The surface this binder covers, on a nuclear transport factor 2 family protein from Bacteroidota, combines aromatic loop residues with a helical stretch of oily and acidic side chains. The binder, a helical miniprotein of 89 residues, meets it mainly with its third helix.

Target: MKQLVFILSLLLSLSLHSQTENDKKEIKSIIKTIAEGWKERDVAKTTKHYDDKVDWTNAFGDRMQSKADLKTLLTEIYSLDFVMKGKSESQYKDINFLTPEIAIVRSKTVVKGQEWGDGTAMKDRHNHHLMVFQKKDKEWKVISHLISQAWIKK

Starting binder: MTPRELARKLAEEFEEEAREVLREAGGRLTEEVLRKAREIMRRKLERYDASGIDDEEDYFNLVFYMALAAYRLGLLEAFKEFLKEYRSR

In silico complex, binder last:
């Protein structure tokens, strides 16, 4: 009796660990796809894994409450060189599962090497991200994404 | 009024006023339209500067909203050129 319960508990733990690792890989792949979409200025790629009713907020508090509205805004943003130029570097990605189907991601990116419209150098832009992922029909989707921008301070 | 509210107000005013200038010219992007649009841009930037806001992050927000407005009007290149000249004063 005790040995069987122990073996079954161990097998269940190993199965749950494998599922969690697969989910982490999928979420990381989605985050990478979003970043690639920004770099390529490809709206369809950026929004591929956003939920149709995503709640999205830019660094300045402008809120989009659908993927369609987000696509319209990103089309405009992707035309702005002072926003889109430079290199974005990931500093961390912390994935925390609240349930097997809901994950909270905290991450930080730094955009370096940007210029104002007159060619003068822009300070590094530090972007903190809060993303909520939900697994729907066995696919992970971003259902909420908030971006907070900070400049380096002493 | 917060710096964000001011930036949005100035960008909305720019878009409305510049759209009227374009409408009066039959939608044509003539030298006169460009001259008038740059004067509108200047007045908005001068009002922003007069507000006393000096935070670079807040300035990014203003330029962002102004650039979006300019993009929607077909004036983005004019805005980039204006901003280069304005900041070099």
């Amino acid at each position: 009796m005790k040995q069987l319960v122990f073996i079954l508990s161990l097998l269940l733990s190993l199965s749950l660990h494998s599922q969690t690792e697969n989910d982490k890989k999928e979420i990381k792949s989605i985050i990478k796809t979003i970043a690639e979409g920004w770099k390529e200025r490809d709206v369809a790629k950026t929004t591929k894994h956003y939920d149709d009713k995503v709640d999205w907020t830019n660094a300045f508090g402008d809120r989009m409450q659908s993927k369609a509205d987000l696509k319209t805004l990103l089309t405009e943003i992707y035309s702005l060189d002072f926003v889109m130029k430079g290199k974005s570097e990931s500093q961390y990605k912390d994935i925390n599962f609240l349930t097997p189907e809901i994950a909270i991601v905290r991450s930080k990116t730094v955009v370096k090497g940007q210029e104002w419209g007159d060619g003068t150098a822009m300070k590094d832009r530090h972007n903190h991200h809060l993303m909520v992922f939900q697994k729907k029909d066995k696919e992970w989707k971003v259902i909420s994404h908030l971006i907070s921008q900070a400049w380096i301070k002493k | 009024m917060t710096p964000r509210e001011l930036a949005r107000k100035l960008a909305e005013e720019f878009e409305e006023e510049a759209r009227e200038v374009l409408r009066e010219a039959g939608g044509r992007l003539t030298e006169e339209v460009l001259r008038k649009a740059r004067e509108i841009m200047r007045r908005k930037l001068e009002r922003y500067d007069a507000s006393g806001i000096d935070d670079e992050e807040d300035y990014f927000n203003l330029v962002f909203y102004m650039a979006l407005a300019a993009y929607r009007l077909g004036l983005l290149e004019a805005f980039k050129e204006f901003l280069k000249e304005y900041r070099s004063r």

Every structure here, and every gain, loss or tie, is computed rather than measured. Substitutions are always in the binder, and each variant is built on and compared with the current lead, initially the starting design.

Q: What does arginine in place of Leu83 do?

A: Predicted affinity is about the same, so leucine stays. In the fourth helix, leucine grazes the target's Gly117 and Asp118, while arginine grazes Trp116 and Asp118 without forming a salt bridge.

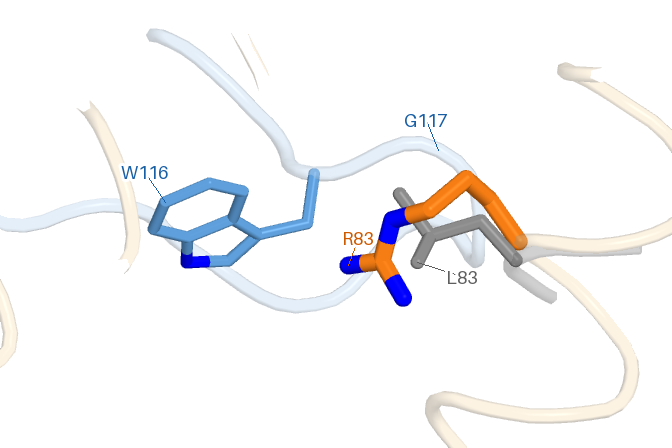
Arginine in place of Leu83 near target Trp116 and Gly117, with the old side chain gray, the new orange and the target blue. Throughout, dashed lines are the polar contacts of just the one model drawn; the description keeps to bonds found in a majority of the models.

Q: How about leucine in place of Val63, with aspartate in place of Leu68?

A: Predicted affinity is far lower, and the binder cannot be placed reliably. In the lead's third helix, Val63 rests on target Phe82 and Trp116, and Leu68 on Glu76 and Leu80. Aspartate could be repelled by Glu76, though neither substitution is isolated.

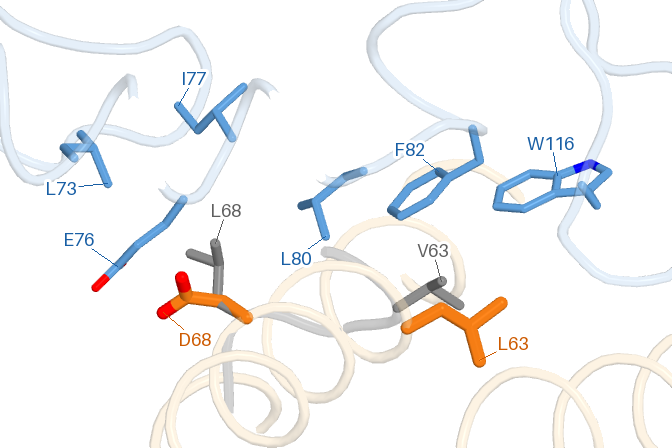
Leucine in place of Val63 and aspartate in place of Leu68, overlaid on the earlier pose, with target Glu76, Leu80, Phe82 and Trp116.

Q: And phenylalanine in place of Leu68?

A: Again predicted affinity is much lower, with no trustworthy pose. Phenylalanine is hydrophobic like leucine, so the space beside target Glu76 and Leu80 may be selective for shape. Leu68 remains.

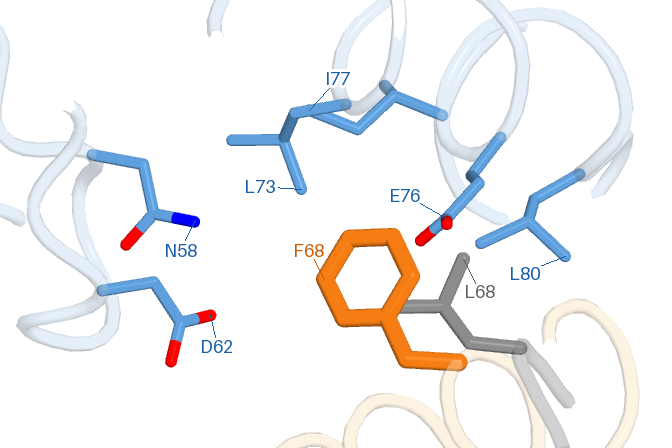
Phenylalanine in place of Leu68, with target Leu73, Glu76, Ile77 and Leu80.

Q: What comes of glutamine in place of Glu57?

A: Predicted affinity is higher, making this the current lead. Both side chains lie against target Trp151, but glutamine also hydrogen bonds to the backbone of Gln149. Its amide can donate a hydrogen bond, which a charged glutamate cannot.

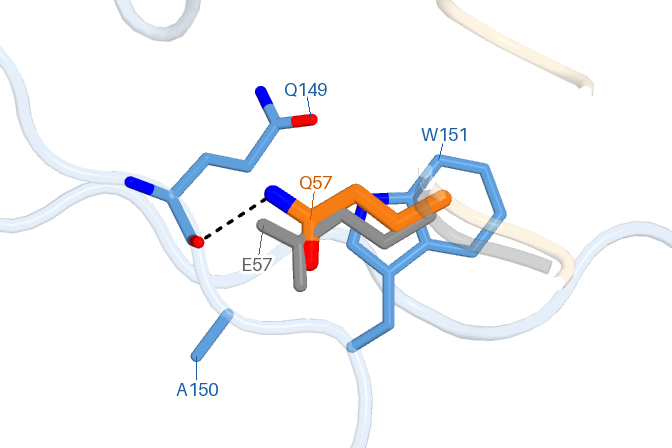
Glutamine in place of Glu57, beside target Gln149 and Trp151.

Q: What about arginine in place of Tyr65?

A: This variant takes the lead with much higher predicted affinity. Tyrosine touches and hydrogen bonds to target Asp62, whereas arginine forms a salt bridge with it. Pairing opposite charges probably helps, and binder Leu68 also picks up target Ile77.

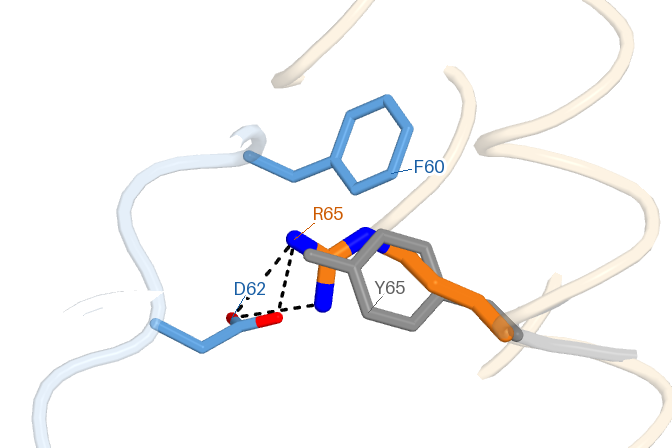
Arginine in place of Tyr65, with target Phe60 and Asp62.

Q: How does threonine in place of Phe64 fare?

A: Predicted affinity is lower, and the substitution is dropped. The ring, midway along the third helix, nestles among target Phe60, Ile77, Leu80 and Val83. Small, polar threonine reaches only Phe60, probably leaving this oily hollow underfilled.

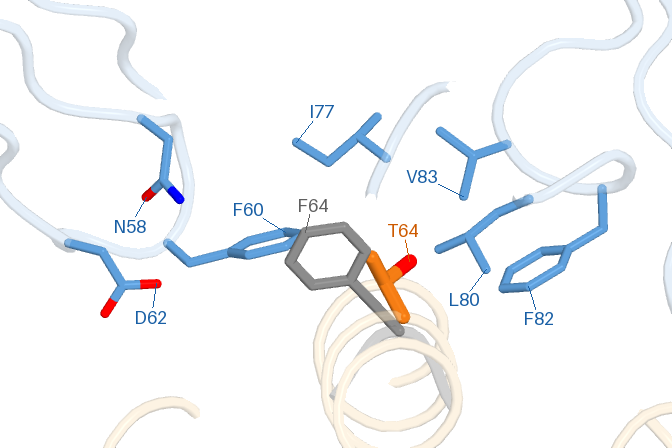
Threonine in place of Phe64, among target Phe60, Ile77, Leu80 and Val83.

Q: What happens with glutamate back in place of Gln57?

A: Predicted affinity is essentially unchanged, and the lead keeps glutamine. Glutamate retains the contact with target Trp151 but loses the bond to Gln149. With binder Arg65 present, that bond seems to matter less than the earlier gain suggested.

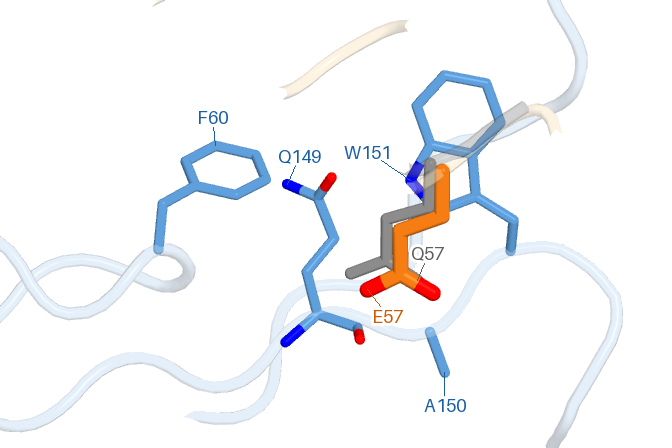
Glutamate in place of Gln57, near target Gln149 and Trp151.

Q: What does histidine in place of Phe64 bring?

A: Lower predicted affinity, so phenylalanine stays. Histidine keeps target Ile77 and adds Phe82, but loses Phe60, Leu80 and Val83. Together with threonine, it suggests that the site favors nonpolar bulk, which a smaller, polar ring supplies poorly.

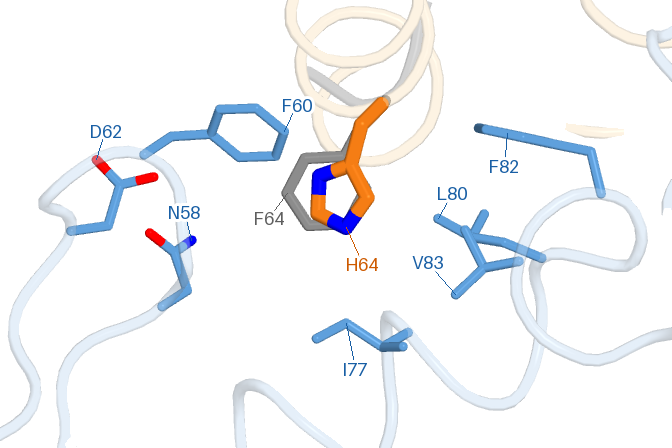
Histidine in place of Phe64, with target Phe60, Ile77, Leu80, Phe82 and Val83.

Q: How do glycine in place of Gln57 and threonine in place of Val63 perform together?

A: Predicted affinity holds level, leaving the lead as it is. Glycine gives up the bond to target Gln149 and only brushes Phe60 and Trp151. Threonine, shaped much like valine, still meets Phe82. Both positions look tolerant, although opposing effects could cancel.

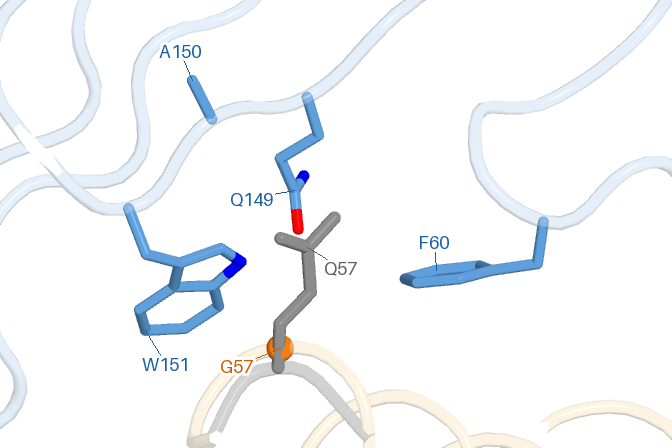
Glycine in place of Gln57, near target Phe60, Gln149 and Trp151.

Q: What follows from leucine in place of Phe60, with arginine in place of Lys84?

A: Predicted affinity is far lower, and neither is kept. The binder's Phe60 sits among target Phe60, Phe82, Trp116, Met122, Arg125 and Trp151, and leucine loses Phe82 and Trp151. At binder position 84, contact shifts from target Gly117 to Asp118. The missing aromatic ring is the likelier cause, but the pairing leaves that unproven.

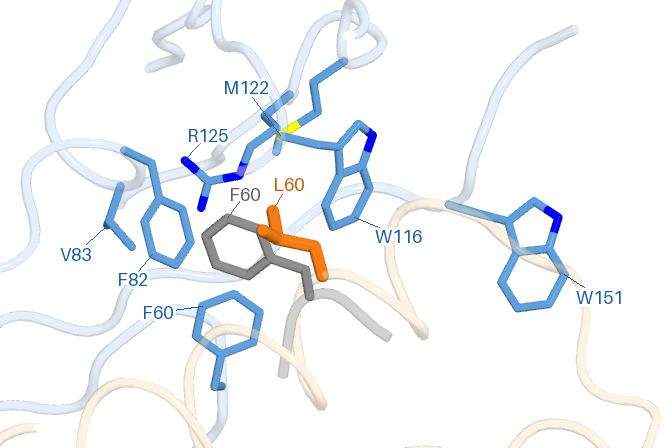
Leucine in place of binder Phe60, amid target Phe60, Phe82, Trp116 and Trp151.

Q: What is the effect of alanine in place of Val63?

A: Predicted affinity hardly moves, so valine stays. Alanine still touches target Phe82, suggesting that valine's extra methyl groups add little.

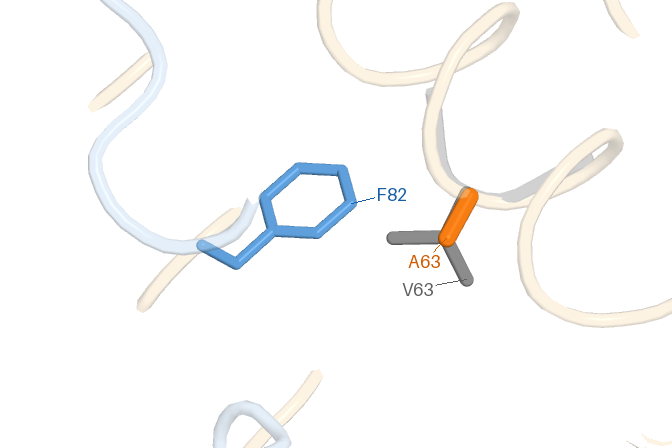
Alanine in place of Val63, beside target Phe82.

Q: And glutamate in place of Asn61, with methionine in place of Val63?

A: Predicted affinity is higher, and both pass into the current lead. Glutamate lies against target Phe60, as asparagine does. Long, flexible methionine spans target Phe82 and Trp116, where the preceding lead's valine meets only Phe82. Binder Phe79 also gains contact with target Phe82. This variant alone cannot apportion the credit.

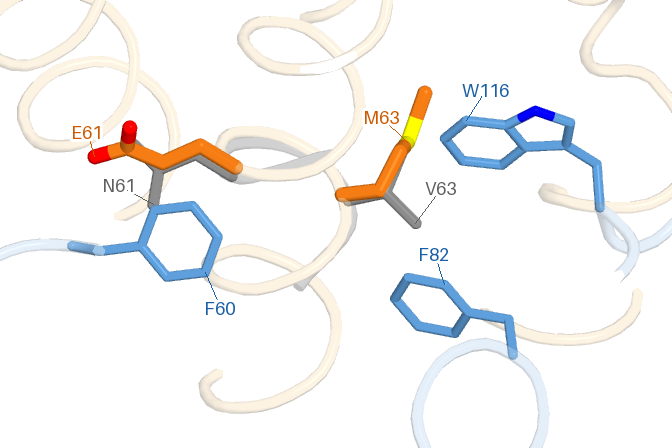
Methionine in place of Val63 and glutamate in place of Asn61, with target Phe60, Phe82 and Trp116.

Q: What about methionine in place of Arg4, with serine in place of Glu56?

A: Predicted affinity is much lower, and both are discarded. From the first helix, Arg4 hydrogen bonds to the backbone of target Ala59 and leans on Phe60, while methionine makes no lasting contact. Glu56 hydrogen bonds to target Trp116 and forms a salt bridge with Lys123, but short serine keeps only the contact with Trp151. Either loss, or both, could be responsible.

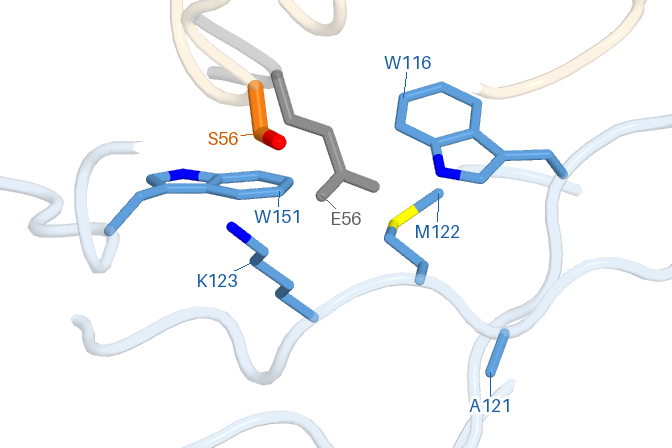
Serine in place of Glu56, with target Trp116, Lys123 and Trp151.

Q: What changes with asparagine back in place of Glu61?

A: Very little in predicted affinity, so glutamate stays. Either residue rests on target Phe60. Since this variant retains binder Met63, methionine is the probable source of the earlier pair's gain.

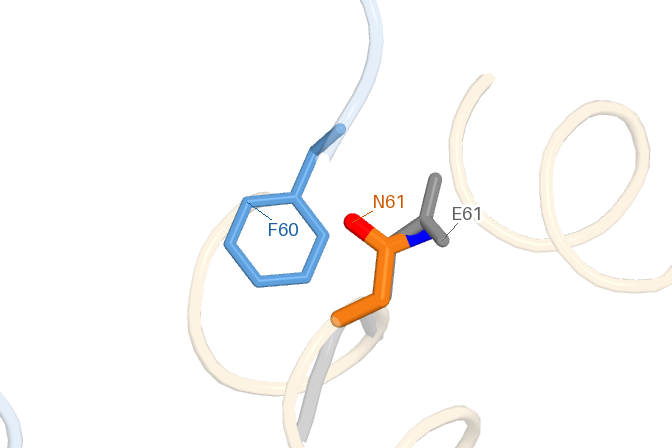
Asparagine in place of Glu61, beside target Phe60.

Q: How does tyrosine in place of Phe79 do?

A: Predicted affinity is lower, and the lead stands. Phenylalanine, in the fourth helix, touches target Phe82, while tyrosine has no stable target contact. The added hydroxyl may suit this nonpolar spot poorly and shift the binder, since its Arg4 also loses hold of target Ala59 and Phe60.

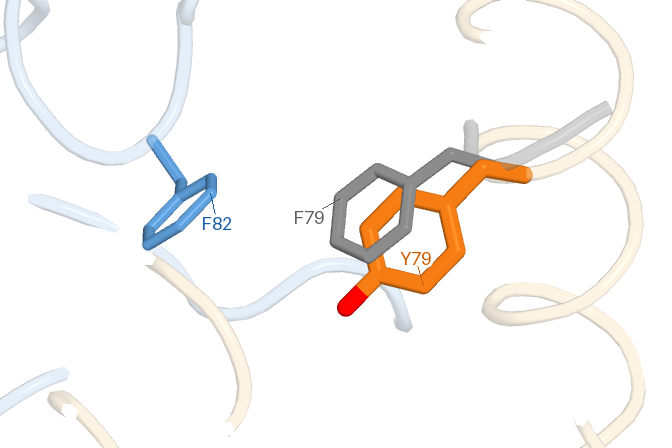
Tyrosine in place of Phe79, near target Phe82.

The best design overall carries glutamine in place of Glu57, glutamate in place of Asn61, methionine in place of Val63 and arginine in place of Tyr65. Its predicted affinity is far higher than the starting design's, and its interface is modelled with confidence.

Final binder: MTPRELARKLAEEFEEEAREVLREAGGRLTEEVLRKAREIMRRKLERYDASGIDDEQDYFELMFRMALAAYRLGLLEAFKEFLKEYRSR

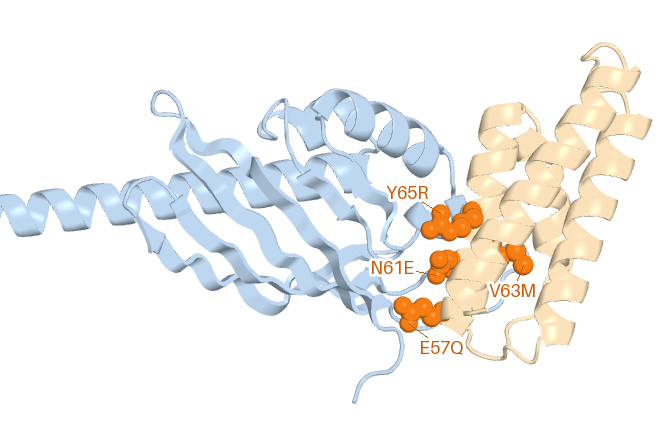
The final complex, with the target pale blue, the binder pale orange and the side chains that differ from the start as orange spheres.

For this target, the predictions favor a nonpolar core on the binder's third helix. That means phenylalanine at 64 for the hollow by target Ile77 and Leu80, leucine at 68, and probably phenylalanine at 60 and methionine at 63 against target Phe82 and Trp116. Binder Phe79 supports this core from the next helix.

Around the core, they favor long, charged side chains: arginine at 65 facing target Asp62 and, on joint evidence only, binder Arg4 and Glu56. Binder positions 57, 61 and 83 appear more forgiving, with glutamine at 57 helping in one setting.

The changes to avoid, by these predictions, are smaller polar residues at 64, phenylalanine or possibly an acid at 68, tyrosine at 79, and probably losing the ring at 60 or the polar anchors at 4 and 56.